# Side-chain chemistry at a minibinder interface with enoyl-CoA hydratase

A binder for this site on a bacterial enoyl-CoA hydratase had to reconcile different kinds of chemistry: strand backbone available for hydrogen bonding, hydrophobic side chains from helices and strands, and a loop rich in basic residues. Binding was judged in silico throughout, so every structure and outcome here is a prediction rather than a measurement.

Target sequence: MGSGIAAHLANVGIPTLLLDIVPRELTKEEEAKGWTLEHKQVRNRLANQALERMKKQKPAPLMAQDNLALIETGNFEDDFHRLADVDWIIEVVVENLDVKRSVFARVDEVRTSGTIVSSNTSGISIAAMEEGRSDDFKKHFLGTHFFNPPRYLKLLEIIPTEHTDPDVVAYMKLRRMRKKRLSPSNKAARCG

Starting binder: MHYIIPWPPWLDEDVLGQPRVTIPELVRYPDGRYQLHLPTYEYDPEEDEYEPTGEEVSDLFTL

Predicted starting complex, target first:
Amino acid sequence: MGSGIAAHLANVGIPTLLLDIVPRELTKEEEAKGWTLEHKQVRNRLANQALERMKKQKPAPLMAQDNLALIETGNFEDDFHRLADVDWIIEVVVENLDVKRSVFARVDEVRTSGTIVSSNTSGISIAAMEEGRSDDFKKHFLGTHFFNPPRYLKLLEIIPTEHTDPDVVAYMKLRRMRKKRLSPSNKAARCG
Amino acid sequence: MHYIIPWPPWLDEDVLGQPRVTIPELVRYPDGRYQLHLPTYEYDPEEDEYEPTGEEVSDLFTL
């Protein structure tokens, strides 16, 4: 889910931070290795599995193996603070409004002013997701729906709200491509 | 109103070096009708940005 979007971002040269949740239980393999829930390999299992699926998926979501160097994995407990350092946060959690609102409340607390935030939903009101968020969040919030598979369809649906700054919409359409080489940054995606 | 655009519109092509480009947008209106917009942009080297300079639009249609 979020891994296909992460591959697409990497294919266009955007460094990407791929975050997922921390698992609550060990697998039998992890137990056999003597690992605990506090081991980094366990905590990042879901994000790392998304990355491994990306390597093996057919048709391949990555245009070149070297693009893997642009993707870093992490998790919502240890790495959420790193969202303060990215230019664009893409939410791909489960299609549940309450869950999305909870995630966006946390995002609003940690993001740097001006960071673009979007949801990759096609079925939930974009306006409903931003209720209760700061004015700066709302100015920079919109829907961005990638058509699956993103590598091959190469289409993006942009869904502004009444609060989305028109300059953000224009930036998403064009300017971001001109600036990517000037400032290395991470993008974030969460798998639900 | 939704915009459906090619993305990335430019990245792996030599398009980002072009002084003037047209990037199609498919606009979907709340009533379910569509319209093709053909905005033209010119590169402003002082701002390092493309600026809109013109636009042609189709008739409204349904899919």

In the starting model, the first strand of the 63-residue minibinder paired with the target backbone at Lys154, Leu156 and Ile158. Each step mutated the running best and was compared with it.

## Step 1: p.Tyr3Met/p.Trp7Phe

Binder Tyr3 rested against target Ile158, Pro160, Val169 and Lys173, while Trp7 lay among target His8, Leu9, Val12, Trp88, Phe146 and Leu156. Replacing both was predicted to weaken binding. No reliable pose emerged, perhaps because smaller side chains left these hydrophobic surfaces underfilled.

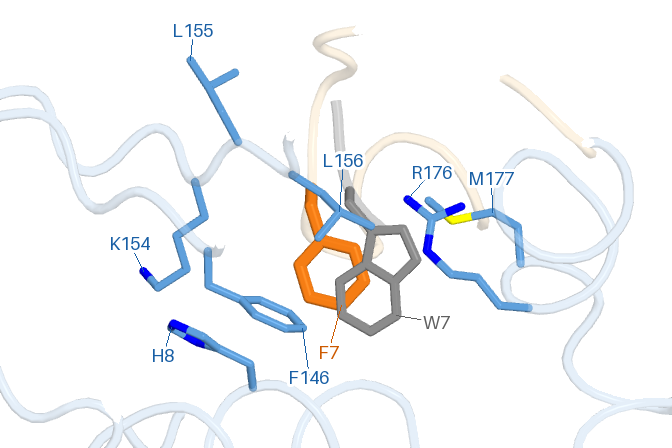
Binder p.Trp7Phe near target His8, Phe146 and Leu156, with the old side chain gray, the new one orange and target residues blue. In every panel, a dashed line is a polar contact in that particular model; a bond that most other predictions lack is treated as absent in the text.

## Step 2: p.Pro6Lys/p.Glu25Gln/p.Glu47Pro

Binder Pro6 grazed target Lys154 and Leu155, Glu25 formed a salt bridge with target Lys173, and Glu47 had no stable partner. Predicted binding weakened greatly, and the binder could not be placed with confidence. Making it more positive beside a basic site was one plausible cause.

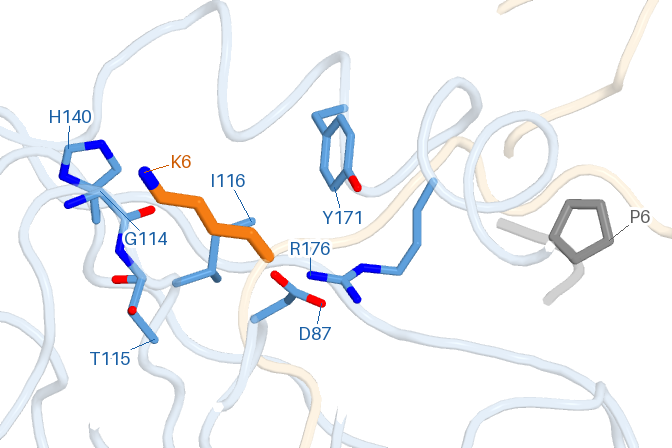
Binder p.Pro6Lys laid onto the earlier pose, with target residues including Ile116, His140 and Tyr171.

## Step 3: p.Ile4Tyr/p.Tyr50Leu

Binder Ile4 contacted target Phe147 and Glu157, and Tyr50, in the fifth strand, leaned on target Leu174. The pair was predicted to strengthen binding and became the running best. Tyr4 kept both neighbours and hydrogen-bonded to Glu157, whereas Leu50 only brushed the target. Binder Asp48 also gained a salt bridge to target Arg176. Either new polar interaction may have helped.

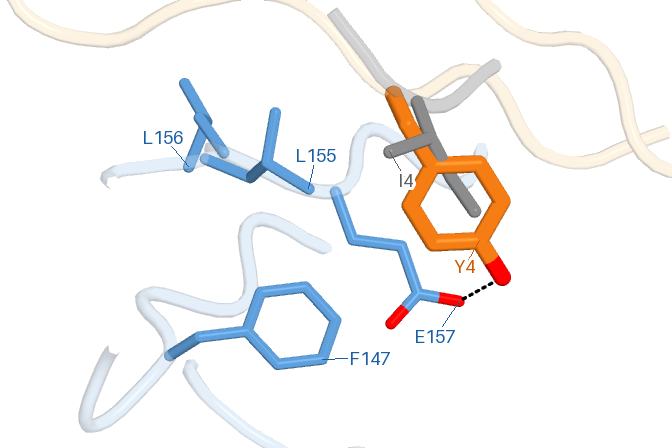
Binder p.Ile4Tyr beside target Phe147 and Glu157.

## Step 4: p.Asp12Ser/p.Glu25Asp/p.Glu49Ser

Binder Asp12 lay at the fringe of target Arg178, Glu25 paired with target Lys173, and Glu49 made no lasting contact. A large weakening of binding was predicted, with no dependable pose. Removing negative charge and shortening the reach toward Lys173 could both have contributed.

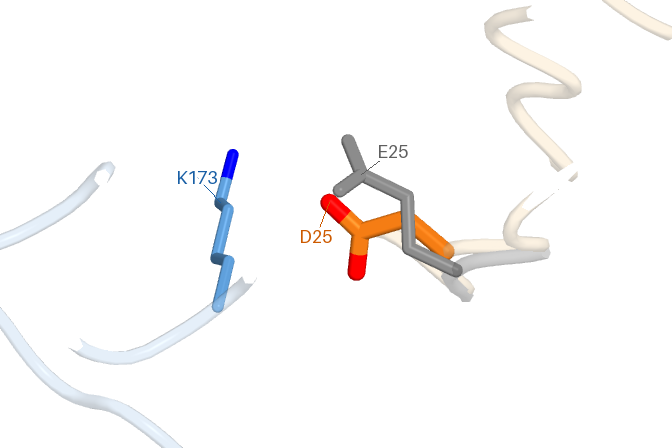
Binder p.Glu25Asp laid onto the earlier pose, near target Lys173.

## Step 5: p.Ile5Phe/p.Pro8Tyr

In the binder's first strand, Ile5 sat against target Leu156, Ile158 and Lys173, and Pro8 against target Val12. These mutations were predicted to weaken binding severely. The complex was left uncertain, possibly because aromatic rings crowded the paired strands.

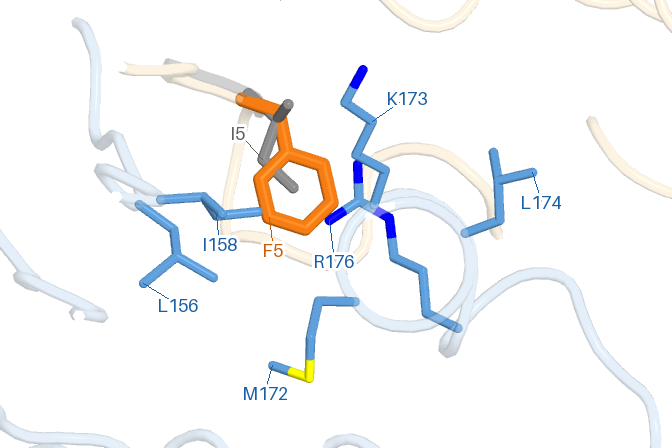
Binder p.Ile5Phe among target Leu156, Ile158 and Lys173.

## Step 6: p.His2Arg/p.Tyr4Arg

Binder His2 and Tyr4 both hydrogen-bonded to target Glu157, and touched target Ile159 and Phe147, respectively. With arginine at both positions, modelled binding became much weaker and no convincing arrangement was found. Although Glu157 offered an opposite charge, its hydrophobic surroundings may have suited arginine poorly.

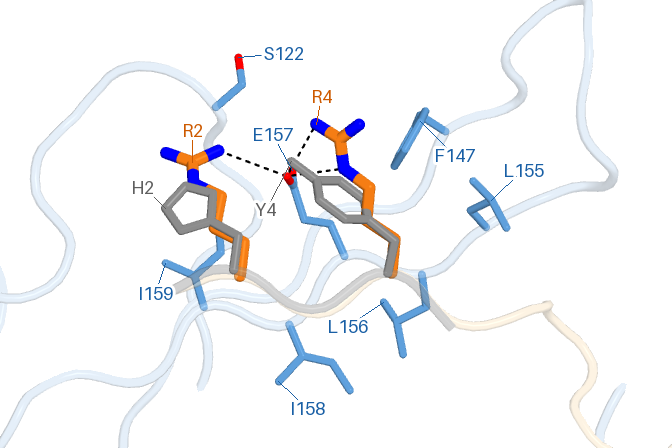
Binder p.His2Arg/p.Tyr4Arg near target Phe147, Glu157 and Ile159.

## Step 7: p.Tyr4Ile/p.Ile5Val/p.Leu11Val

Binder Tyr4 engaged target Phe147 and Glu157, Ile5 met target Leu156, Ile158 and Lys173, and the loop residue Leu11 had no steady partner. Predicted binding strengthened, making this the running best. The restored Ile4 added target Leu155, Val5 gave up Lys173, and Val11 remained free. Binder Trp7 now reached target Ile14 and Met177, suggesting that a slimmer strand seated better. The hydrogen bond from Tyr4 thus appeared dispensable.

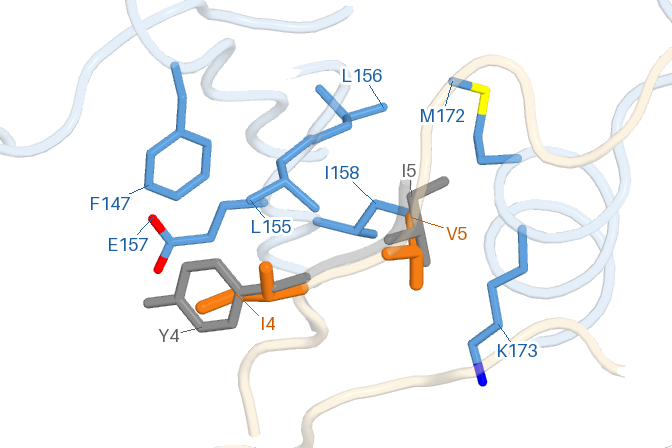
Binder p.Tyr4Ile/p.Ile5Val against target Phe147, Leu155, Leu156 and Ile158.

## Step 8: p.Met1Glu/p.Leu50Tyr

Binder Met1 skimmed target Ile158 and Pro160, as Leu50 did target Leu174. The combination was predicted to weaken binding markedly. Glu1 stayed peripheral, while Tyr50 settled on target Met177, which binder Trp7 and Pro8 no longer touched. The returning ring may have displaced more useful packing.

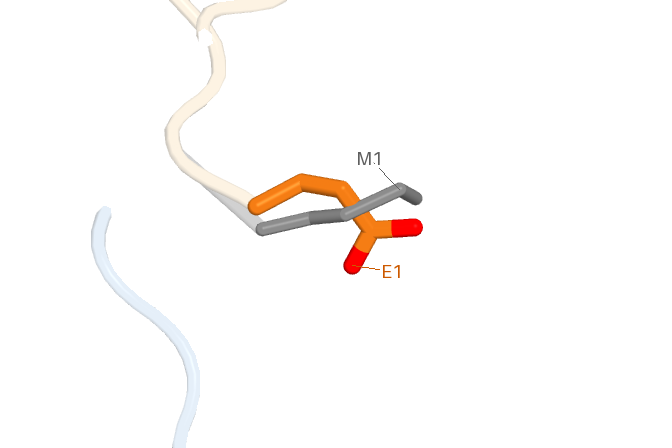
Binder p.Met1Glu, with no target residue close enough to draw.

## Step 9: p.Met1Phe/p.Tyr3Lys

Binder Met1 was marginal to the interface, whereas Tyr3 covered target Ile158, Pro160, Val169 and Lys173. The prediction was for far weaker binding, without a trustworthy pose. Lys3 would have brought positive charge to a largely hydrophobic patch beside another lysine, a likely mismatch.

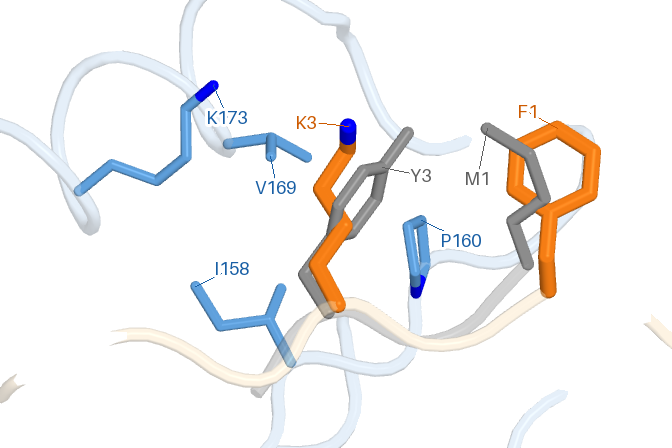
Binder p.Met1Phe/p.Tyr3Lys with target Ile158, Pro160, Val169 and Lys173.

## Step 10: p.Pro9Glu/p.Asp12Ser

In the binder loop, Pro9 lay along target Lys173, Leu174 and Arg175, and Asp12 now formed a salt bridge with target Arg176. Changing both weakened predicted binding substantially. Glu9 paired with target Lys154 instead, Ser12 found no partner, and binder Tyr3 and Val5 lost their packing against target Ile158. The new salt bridge apparently could not offset these losses.

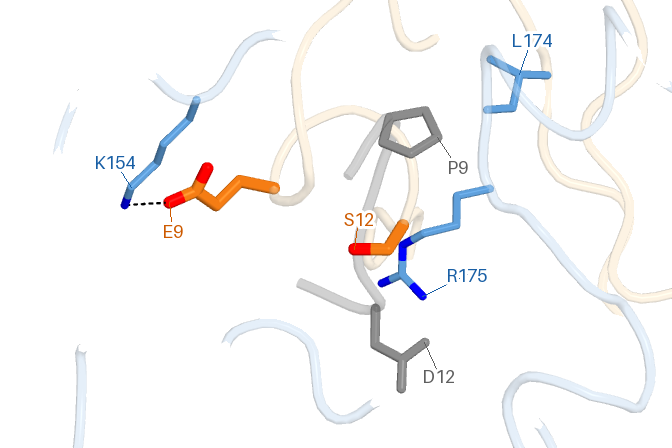
Binder p.Pro9Glu/p.Asp12Ser near target Lys154, Leu174 and Arg175, with the old binder laid onto the new pose.

## Step 11: p.Met1Ile/p.Tyr41Leu

Binder Met1 lightly touched target Ile158 and Pro160, and Tyr41, in the fourth strand, pressed on target Leu174. Binding was predicted to weaken considerably. Ile1 remained marginal, Leu41 moved to target Arg175, and binder Tyr3 and Trp7 each lost some packing. The ring of Tyr41 may therefore have braced the wider interface.

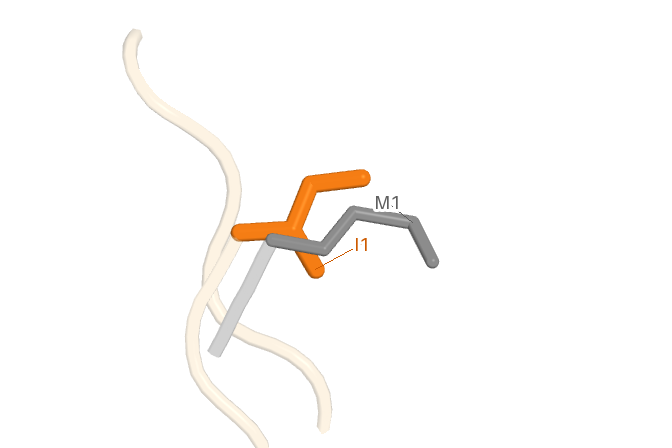
Binder p.Met1Ile, with no target residue within drawing range.

## Step 12: p.Tyr3Glu/p.Asp12Pro/p.Ile23Met

Binder Tyr3 occupied the patch around target Pro160, Asp12 paired with target Arg176, and Ile23 grazed target Lys173 and Leu174. Together the mutations were predicted to weaken binding sharply. The model gave no credible placement, consistent with losing both aromatic packing and a salt bridge.

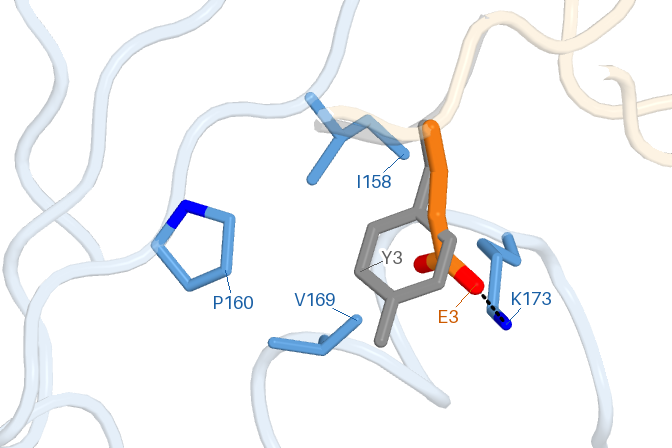
Binder p.Tyr3Glu facing target Ile158, Pro160, Val169 and Lys173.

## Step 13: p.Pro9Ala/p.Val11Ser

Binder Pro9 bordered target Lys173, Leu174 and Arg175, while Val11 had no persistent contact. This variant was predicted to strengthen binding and was carried forward. Ala9 formed a backbone hydrogen bond with target Arg175, binder Trp10 bonded likewise with Arg175 and Met177, and Ser11 lay against Met177. Removing proline freed a backbone amide and relaxed the chain, which probably helped the loops pair, although Ser11 may have shared the credit.

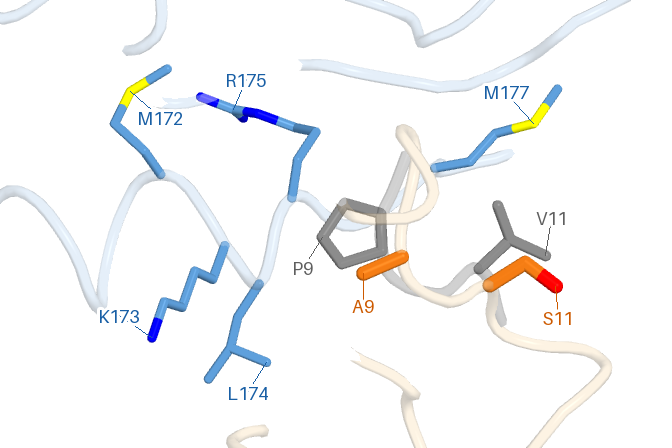
Binder p.Pro9Ala/p.Val11Ser along target Leu174, Arg175 and Met177.

## Step 14: p.Met1Phe/p.Asp12Leu

Binder Met1 still skirted target Ile158 and Pro160, and Asp12 held its salt bridge to target Arg176. Much weaker binding was predicted. Phe1 added no packing and Leu12 scarcely reached Arg176. Binder Trp10 lost its backbone bond to target Arg175, and Asp48 its salt bridge to target Arg178, suggesting that Asp12 had helped position the basic loop.

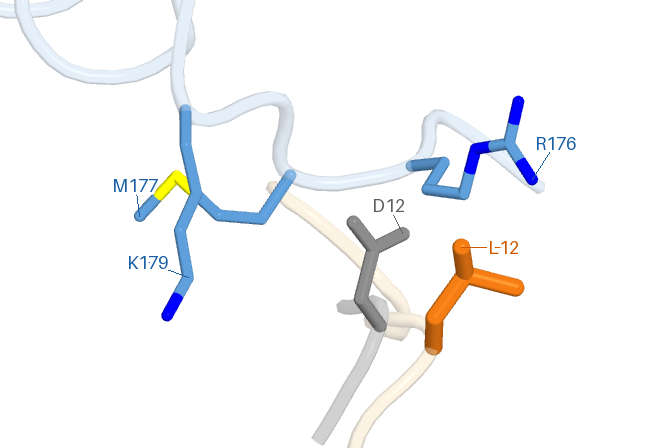
Binder p.Asp12Leu near target Arg176, Met177 and Lys179.

## Step 15: p.Tyr3Ile/p.Ala9Arg/p.Asp48Asn

Binder Tyr3 spanned target Ile158, Pro160, Val169 and Lys173, Ala9 adjoined target Leu174 and Arg175, and Asp48 bridged target Arg176 and Arg178. The mutations greatly weakened binding in the model. Ile3 kept its backbone bond but packed only against Lys173, and Asn48 merely hydrogen-bonded to Arg176. Arg9 gained a hydrogen bond to the Lys173 backbone, seemingly too little compensation for the lost packing and charge pairing.

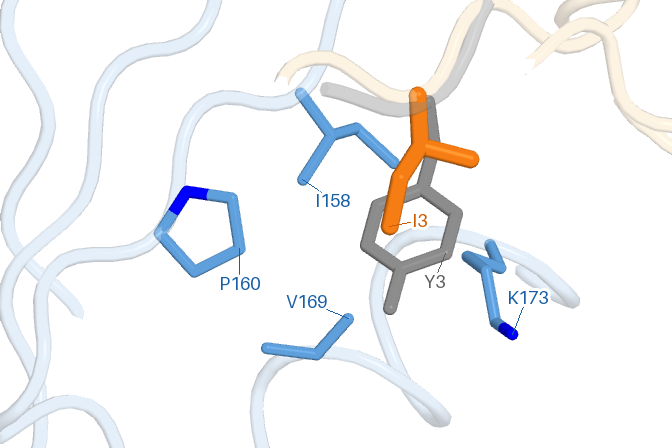
Binder p.Tyr3Ile with target Ile158, Pro160, Val169 and Lys173.

## Step 16: p.Glu13Asp/p.Glu25Val

Binder Glu13 and Glu25 formed salt bridges with target Lys179 and Lys173, respectively. Their replacement was predicted to weaken binding by a wide margin. The pose shifted, Asp13 lost contact, and Val25 lay against target Ile158 and Lys173. Reach and charge both seemed to matter for engaging these lysines.

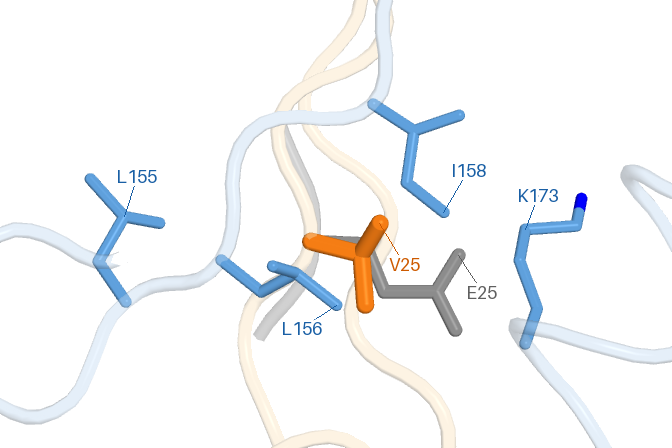
Binder p.Glu25Val near target Ile158 and Lys173, with the old binder laid onto the new pose.

## Step 17: p.Ala9Ile/p.Ser11Thr

Binder Ala9 touched target Leu174 and bonded to the Arg175 backbone, while Ser11 rested on target Met177. Predicted binding weakened heavily. Ile9 kept the bond and added target Arg176, but Thr11 drew away from Met177, and binder Trp10 lost its hydrogen bonds to Leu174 and Arg175. The branched side chains may have distorted the closely paired loops.

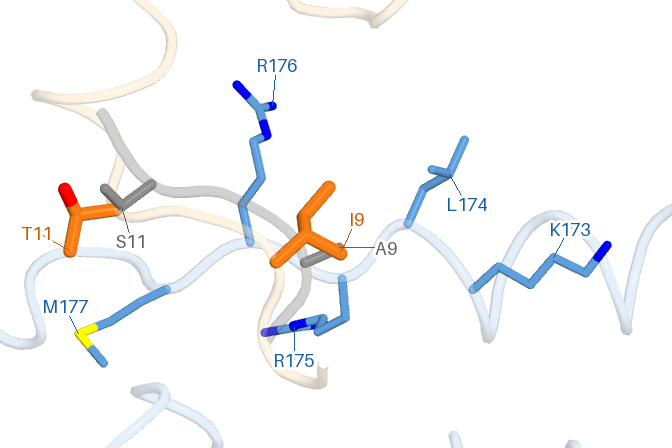
Binder p.Ala9Ile/p.Ser11Thr beside target Leu174, Arg175, Arg176 and Met177.

## The resulting design

The best design came from step 13 and differed from the start by p.Ile5Val/p.Pro9Ala/p.Leu11Ser/p.Tyr50Leu. It was predicted to bind far more strongly, with a confidently modelled interface.

Final binder: MHYIVPWPAWSDEDVLGQPRVTIPELVRYPDGRYQLHLPTYEYDPEEDELEPTGEEVSDLFTL

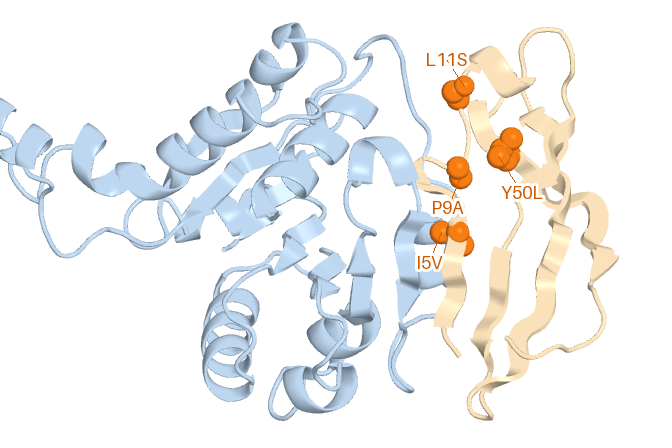
The final complex, with the target pale blue, the binder pale orange and side chains differing from the start as orange spheres.

## What the target asked of a binder

Because mutations always came in groups, preferences at single positions remained inferences. The predictions favored a binder strand paired with target Lys154, Leu156 and Ile158, carrying large aromatics at positions 3 and 7, compact hydrophobic residues at 4 and 5, and His2 beside target Glu157. Beyond it, small residues at binder positions 9 and 11 suited backbone pairing with target Arg175 and Met177, while binder Tyr41 covered target Leu174 and position 50 fared better with leucine than tyrosine.

They also favored acidic binder residues around this core: Asp12 and Asp48 for target Arg176, Asp48 also for Arg178, and the longer Glu13 and Glu25 for target Lys179 and Lys173. The changes to avoid, on these predictions, were neutralizing or shortening those acids, replacing the aromatic anchors, adding positive charge to the first strand, and crowding binder positions 5, 8, 9 and 11.